# Mutating a nanobody against a bacterial DUF1311 domain-containing protein

The starting design is a nanobody that sits against a bacterial DUF1311 domain-containing protein using all three CDR loops and some framework. All structures and outcomes here are computed, not measured.

Target sequence: MRKLLFLLLLFPIFSVRAAEPEILCPGQNTVEMRWCASKGLEESRRALKEQLPQEILEKWEQVTKDVCSVAHAPYREGTIYPQMVVGCDDRLNRVLLEEFRRLGS

Starting nanobody: EVQLVESGGGLVQPGGSLTLSCAASGFTVSDRPMAWYRQAPGKKRELVAGIDTDGNTDYMDSVKGRFTISRDNAKNSVYLQMNSLRAEDTAVYYCATYRKSSGGYYYIDAFDLWGQGTLVTVSS

In silico complex, binder last:
Amino acid sequence: MRKLLFLLLLFPIFSVRAAEPEILCPGQNTVEMRWCASKGLEESRRALKEQLPQEILEKWEQVTKDVCSVAHAPYREGTIYPQMVVGCDDRLNRVLLEEFRRLGS
Amino acid sequence: EVQLVESGGGLVQPGGSLTLSCAASGFTVSDRPMAWYRQAPGKKRELVAGIDTDGNTDYMDSVKGRFTISRDNAKNSVYLQMNSLRAEDTAVYYCATYRKSSGGYYYIDAFDLWGQGTLVTVSS
Repeated sequence: MRKLLFLLLLFPIFSVRAAEPEILCPGQNTVEMRWCASKGLEESRRALKEQLPQEILEKWEQVTKDVCSVAHAPYREGTIYPQMVVGCDDRLNRVLLEEFRRLGS
Repeated sequence: EVQLVESGGGLVQPGGSLTLSCAASGFTVSDRPMAWYRQAPGKKRELVAGIDTDGNTDYMDSVKGRFTISRDNAKNSVYLQMNSLRAEDTAVYYCATYRKSSGGYYYIDAFDLWGQGTLVTVSS
């Protein structure tokens, strides 16, 4: 009986990962907006990993996080602040990716 | 045709109050996140307040406790109640939302429907 319960618990895990919600971006509420911002950053970070050694990427991300925190300081107390910083990081990544595109990479 | 029209701006003394209105047409204000932005001369446009479809609100830190965003579904309008006004609040105020889904993955850069703005002047 307990082994059957373990099998039933595995089905929900597979369904969640295999059936990502279809969120149209940009989002309509805080949850969707945070998800949309995170997906954008994932894409640009993945592209930077193809262009930069890991050590340099880590330094870049550390600096851009600090810069974006300063730039969005007027919103630090709000629930919107996390996605503003993530969006800022993503935009800076894409500016750097554009520089690499100009260099013919 | 989707549109946003701001009104209620004017000249006010420091410490005074104003209510800004944003009337929407062509869509229902409760179906989209709505926000107020402002732009002072020579400065970048900045988010002042936002309200999402669930009714969650966010504010710029410097206006929190003084400004209140609200939504009136019967009038299809969004409001910004501004209290304890200061000289630094002088700006053109805009309401904004999405015209349509842009396919972007970030919150703030996807707003592409803007009103023409209403001027608020806080005289010292």

Numbering is sequential along each chain. CDR1 and CDR2 meet the target around Gln28 to Met33, and CDR2 also reaches target Thr79 and Ile80. The framework lies against the target's Pro74 to Glu77 loop, while CDR3 contacts target Cys25, Pro26, Met33, Ile80 and Arg91. Each round mutates the nanobody, starting from the best design so far.

## Round 1: Asp52 to Arg

Asp52 in CDR2 rests against target Asn29 and hydrogen bonds to target Thr30's backbone and side chain. The Arg variant is predicted to bind far less tightly than the starting design. It has no reliable pose, probably because long, positive arginine cannot replace a compact hydrogen bond acceptor.

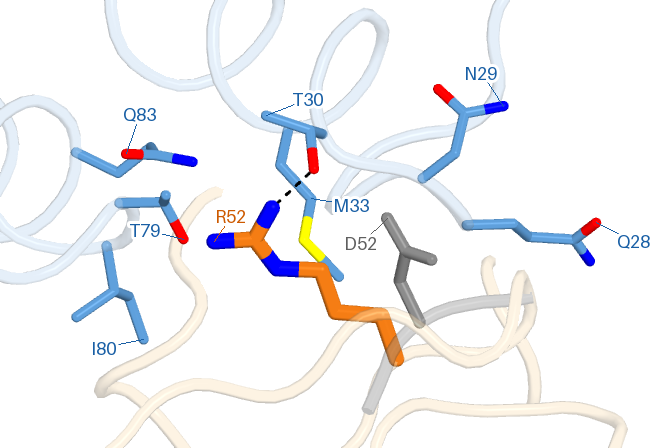
Asp52 (gray) to Arg (orange), with target residues including Asn29 and Thr30 in blue. The close-ups each come from a single predicted structure, whose polar contacts are dashed; only those that persist from model to model count as bonds in the text.

## Round 2: Asp58 to Leu, Tyr106 to Arg

Asp58 in CDR2 hydrogen bonds to target Thr79 and Ile80, while Tyr106 in CDR3 grazes target Pro26 and nearby helices. The prediction places this pair far below the starting design. No convincing complex forms; lost hydrogen bonds or the new charge could be responsible.

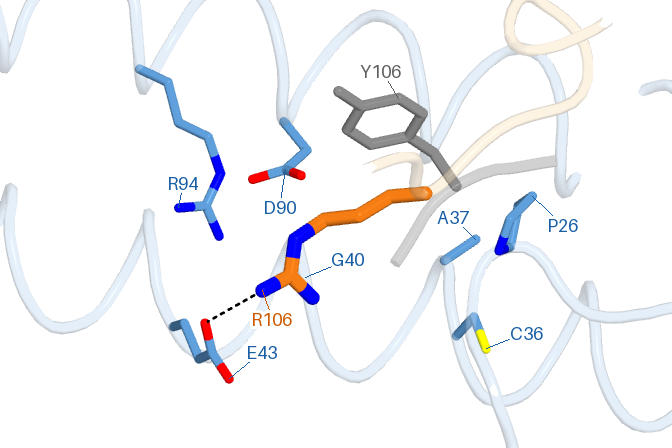
Tyr106 to Arg, with target Pro26, Cys36 and Asp90.

## Round 3: Thr53 to Leu, Gly103 to Ile

Thr53 in CDR2 and Gly103 in CDR3 make backbone-to-backbone hydrogen bonds with target Gln28 and Cys25, respectively. So here's the deal: predicted binding is far worse. The pose is uncertain, and added bulk may obstruct either close backbone approach.

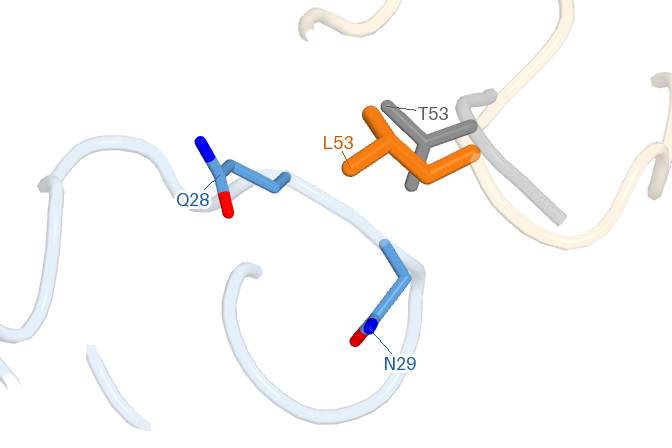
Thr53 to Leu, with target Gln28 and Asn29.

## Round 4: Asp58 to Tyr, Asp109 to Gly

Asp58 holds target Thr79 and Ile80, and Asp109 in CDR3 forms a salt bridge with target Arg91. The variant is predicted to bind about as well, so the starting design stays.

Tyr58 leans on target Ile80, Gly109 makes no lasting contact, and binder Ile108 picks up target Ile80 and Met84. New packing may offset the lost polar interactions.

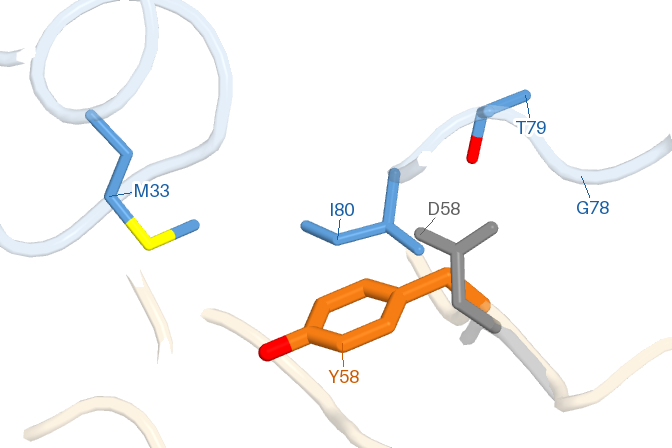
Asp58 to Tyr, with target Thr79 and Ile80.

## Round 5: Tyr105 to Leu, Tyr107 to Trp

In CDR3, Tyr105 brushes target Cys25 and Cys36, and Tyr107 lies against target Met33 and Ile80. This variant is expected to bind as well as the starting design, and is not kept.

Trp107 retains both partners and adds target Pro26, while Leu105 stays peripheral. Either aromatic ring seems to suit this hydrophobic patch.

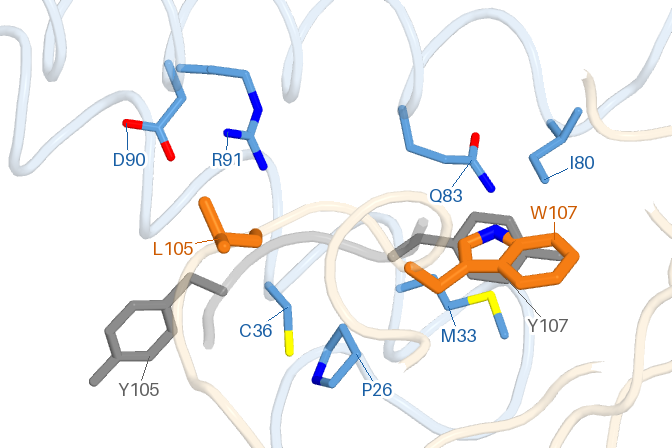
Tyr107 to Trp and Tyr105 to Leu, with target Pro26, Met33 and Ile80.

## Round 6: Lys100 to Arg

Lys100 in CDR3 has no persistent target contact. Computed ranking puts the Arg variant above the starting design, so it carries forward.

Arg100 has no persistent contact either. Binder Tyr106 gains packing against target Arg91, and binder Ile108 against target Met84, but other packing disappears. The contacts don't clearly explain the gain.

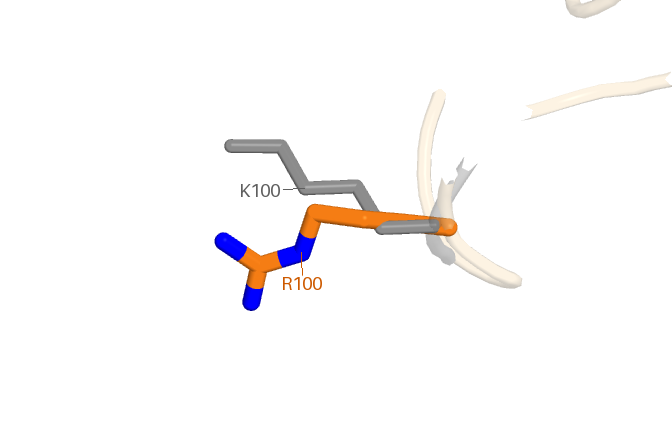
Lys100 to Arg, with no target residue near enough to draw.

## Round 7: Pro33 to Ile, Tyr59 to Leu

Pro33 in CDR1 sits against target Gln28 and Met33, while Tyr59 in CDR2 has no regular partner on the target. Here's the deal with this pair: modelled binding is far worse. No dependable pose emerges. Isoleucine's branching near the backbone may fit poorly, or Tyr59 may support the nanobody's own structure.

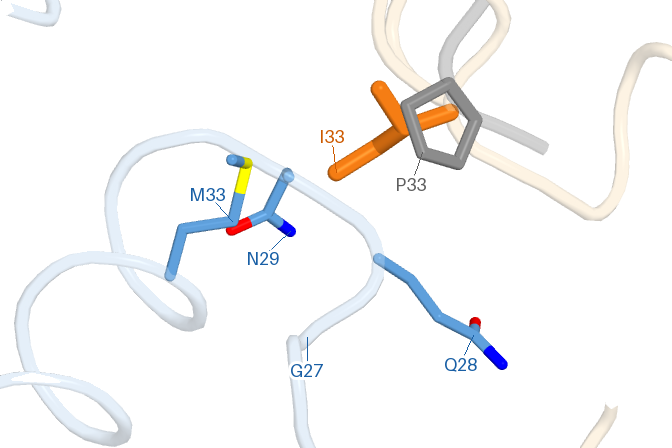
Pro33 to Ile, with target Gln28 and Met33.

## Round 8: Asp31 to Ser, Pro33 to Leu

In CDR1, Asp31's backbone hydrogen bonds to target Gln28, and Pro33 contacts target Gln28 and Met33. The variant is predicted to bind better, and both mutations are kept.

Leu33 still touches target Met33, and its backbone now bonds to target Gln28, which Ser31 only skims. Replacing proline frees a backbone NH, which might help, but isoleucine offered that too, so side chain shape or the accompanying mutations presumably matter.

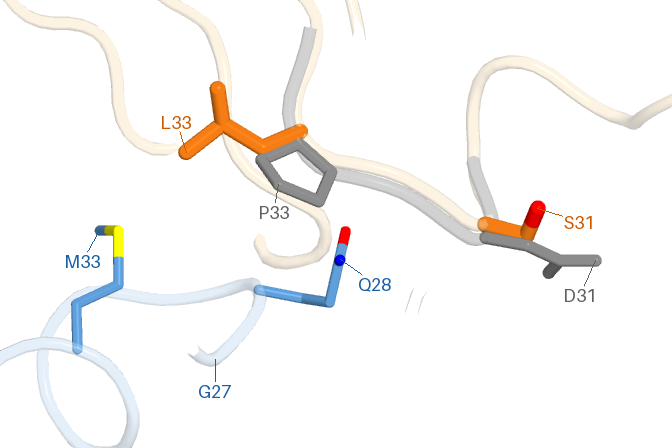
Pro33 to Leu and Asp31 to Ser, with target Gln28 and Met33.

## Round 9: Gly103 to Ser, Asp109 to Leu

Gly103 pairs with target Cys25's backbone, and Asp109 with target Arg91's charge. The variant is expected to bind far less tightly than the best design so far. It cannot be placed reliably. Since round 4 tolerated losing Asp109, Gly103 is the likelier sensitive spot.

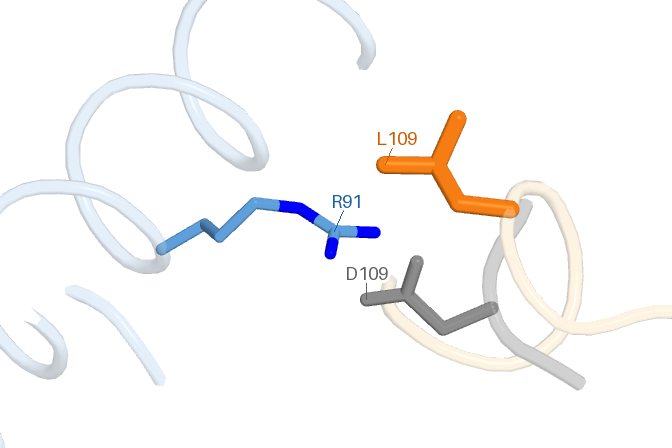
Asp109 to Leu, overlaid on the earlier pose, with target Arg91.

## Round 10: Ser102 to Ile, Tyr105 to Ser

Ser102 in CDR3 skims target Cys25 and Pro26. Tyr105 now lies along target Cys36, Lys39 and Gly40 and hydrogen bonds to target Glu43. The prediction ranks this variant below the best design so far.

Ile102 makes no lasting contact, and Ser105 only grazes target Cys25 and Pro26. Losing the ring against the helix probably hurts, as Tyr105 is more engaged than it was in round 5.

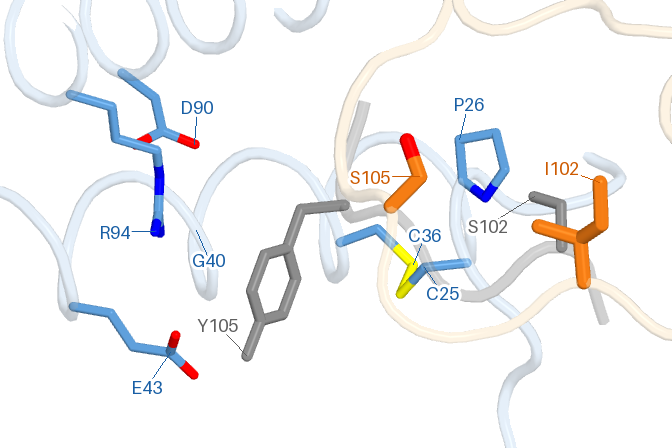
Tyr105 to Ser and Ser102 to Ile, with target Cys25, Cys36 and Glu43.

## Round 11: Asp58 to Ser, Tyr106 to Leu

Asp58 bonds to target Thr79 and Ile80, while Tyr106 now contacts target Gly87 and bonds to target Met84's backbone. So here's the deal: computed binding is far worse.

Ser58 hardly reaches its partners, and Leu106 sits against target Asp90 instead. Both sites lose hydrogen bonds, which plausibly explains the drop.

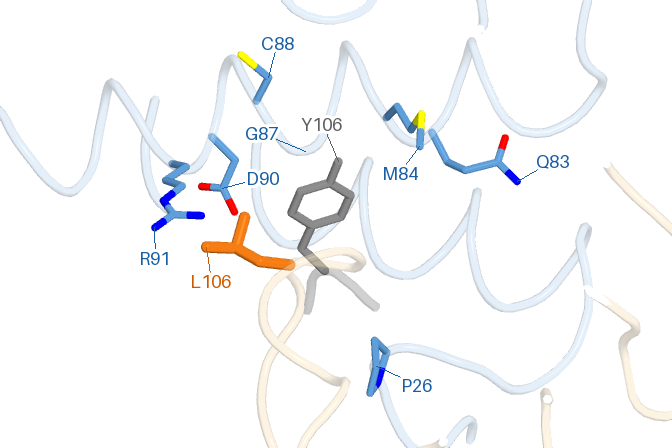
Tyr106 to Leu, with target Met84, Gly87 and Asp90.

## Round 12: Gly103 to Phe, Asp109 to Trp

Gly103 still bonds to target Cys25, and Asp109 to target Arg91. The variant is predicted to bind far worse. It finds no trustworthy pose, perhaps because large rings crowd CDR3 while the salt bridge is lost.

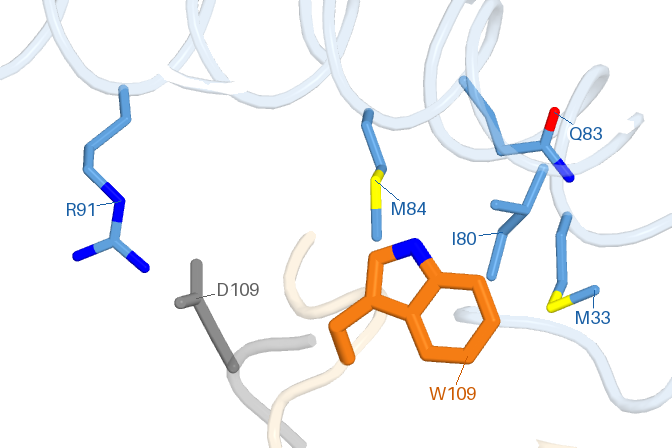
Asp109 to Trp, overlaid on the earlier pose, with target Met84 and Arg91.

## Round 13: Leu33 to Arg, Thr53 to Asn

Both residues hydrogen bond to target Gln28, and Leu33 also touches target Met33. This variant is expected to bind as well as the best design so far, which stays.

Both backbones remain bonded to target Gln28, and Arg33 contacts target Met33, probably through its hydrocarbon stem. Asn53 gains a bond to target Asn29 as binder Asp54 loses one, suggesting an even trade.

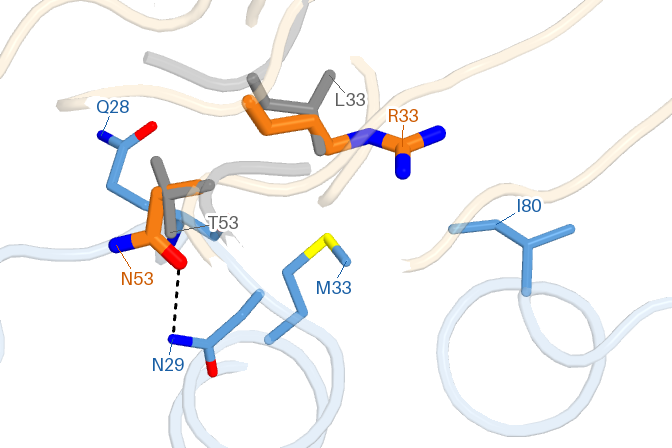
Leu33 to Arg and Thr53 to Asn, with target Gln28, Asn29 and Met33.

## Round 14: Asp54 to Glu, Gly103 to Ala

Asp54 in CDR2 hydrogen bonds to target Asn29, and Gly103 to target Cys25. Modelling places the pair far below the best design so far. There is no credible pose. Even a methyl may be too much at 103, though the longer Glu54 could also contribute.

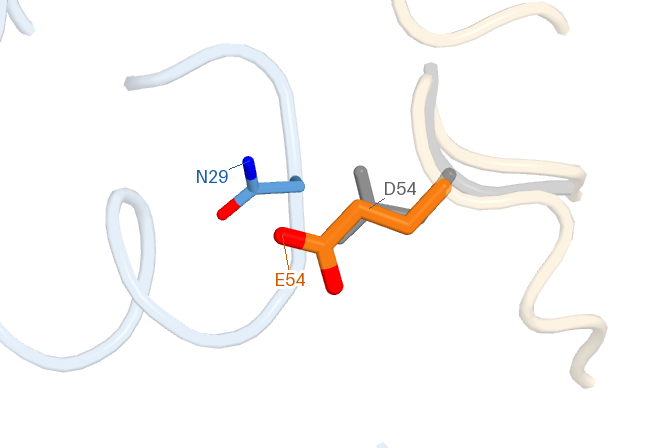
Asp54 to Glu, with target Asn29.

## Round 15: Arg32 to Leu, Leu33 to Glu

In CDR1, Arg32 brushes target Gln28, while Leu33 bonds to it and contacts target Met33. Here's the deal this time: predicted binding is far worse. The placement is unresolved. A carboxylate may suit target Met33 poorly, and losing Arg32 could disturb the loop.

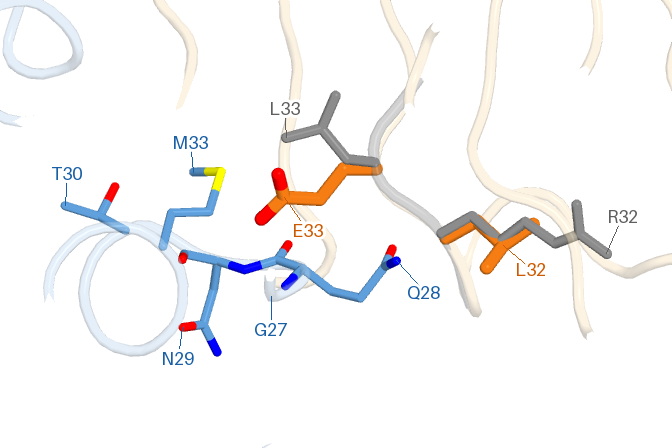
Leu33 to Glu and Arg32 to Leu, overlaid on the earlier pose, with target Gln28 and Met33.

## Round 16: Asp58 to Tyr, Ile108 to Gly

Asp58 sits against target Gly78, Thr79 and Ile80, and Ile108 in CDR3 lightly touches target Met84. The variant is predicted to bind better, and both mutations are kept.

Tyr58 hydrogen bonds to target Thr30 and nestles against target Met33, Thr79 and Ile80. Gly108 has no lasting contact, but binder Tyr105 gains a backbone bond to target Ala37. Tyrosine may help by bridging two target segments, yet round 4 included it without a net gain, so neither mutation gets sole credit.

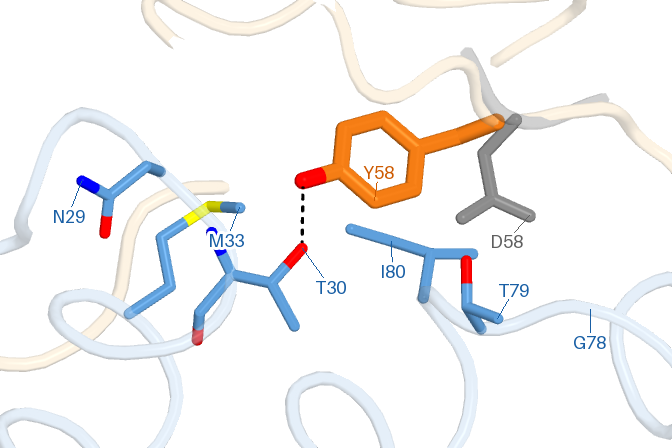
Asp58 to Tyr, with target Thr30, Met33, Thr79 and Ile80.

## The final design and what this target wants

The overall best carries Asp31 to Ser, Pro33 to Leu, Asp58 to Tyr, Lys100 to Arg and Ile108 to Gly. It is predicted to bind far better than the start, with a confidently modelled interface in which Arg100 now forms a salt bridge with target Glu32.

Final nanobody: EVQLVESGGGLVQPGGSLTLSCAASGFTVSSRLMAWYRQAPGKKRELVAGIDTDGNTYYMDSVKGRFTISRDNAKNSVYLQMNSLRAEDTAVYYCATYRRSSGGYYYGDAFDLWGQGTLVTVSS

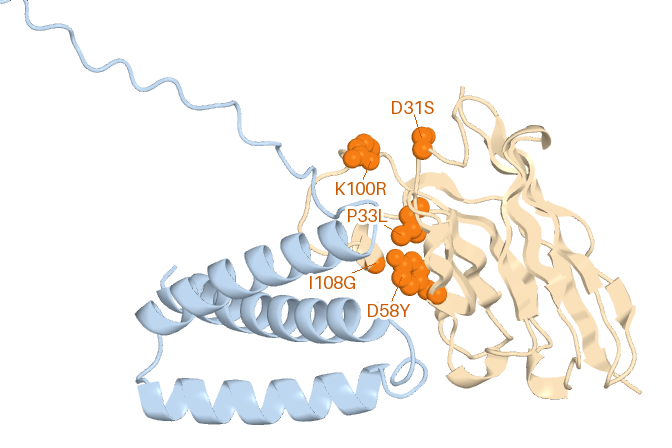
The final complex, with the target pale blue, the binder pale orange and mutated side chains as orange spheres.

The predictions favor short polar residues at binder positions 52 to 54, hydrogen bonding along target Gln28 to Thr30, and glycine at 103 against target Cys25. Around target Met33 and Ile80, they favor Leu or Arg at binder position 33, Tyr at 58 alongside Gly108, and an aromatic at 107. Binder Tyr105 and Tyr106 cover the helices, Arg100 and Asp109 meet opposite charges, and the untested framework residues Leu47, Met60 and Asp61 hold the loop around target Tyr75.

The clearest thing to avoid is Arg at 52. The predictions also disfavor any side chain tried at 103, Ile or Glu at 33, Ser at 105, and Leu or Ser at 58 combined with losing Tyr106, although these warnings all come from paired mutations.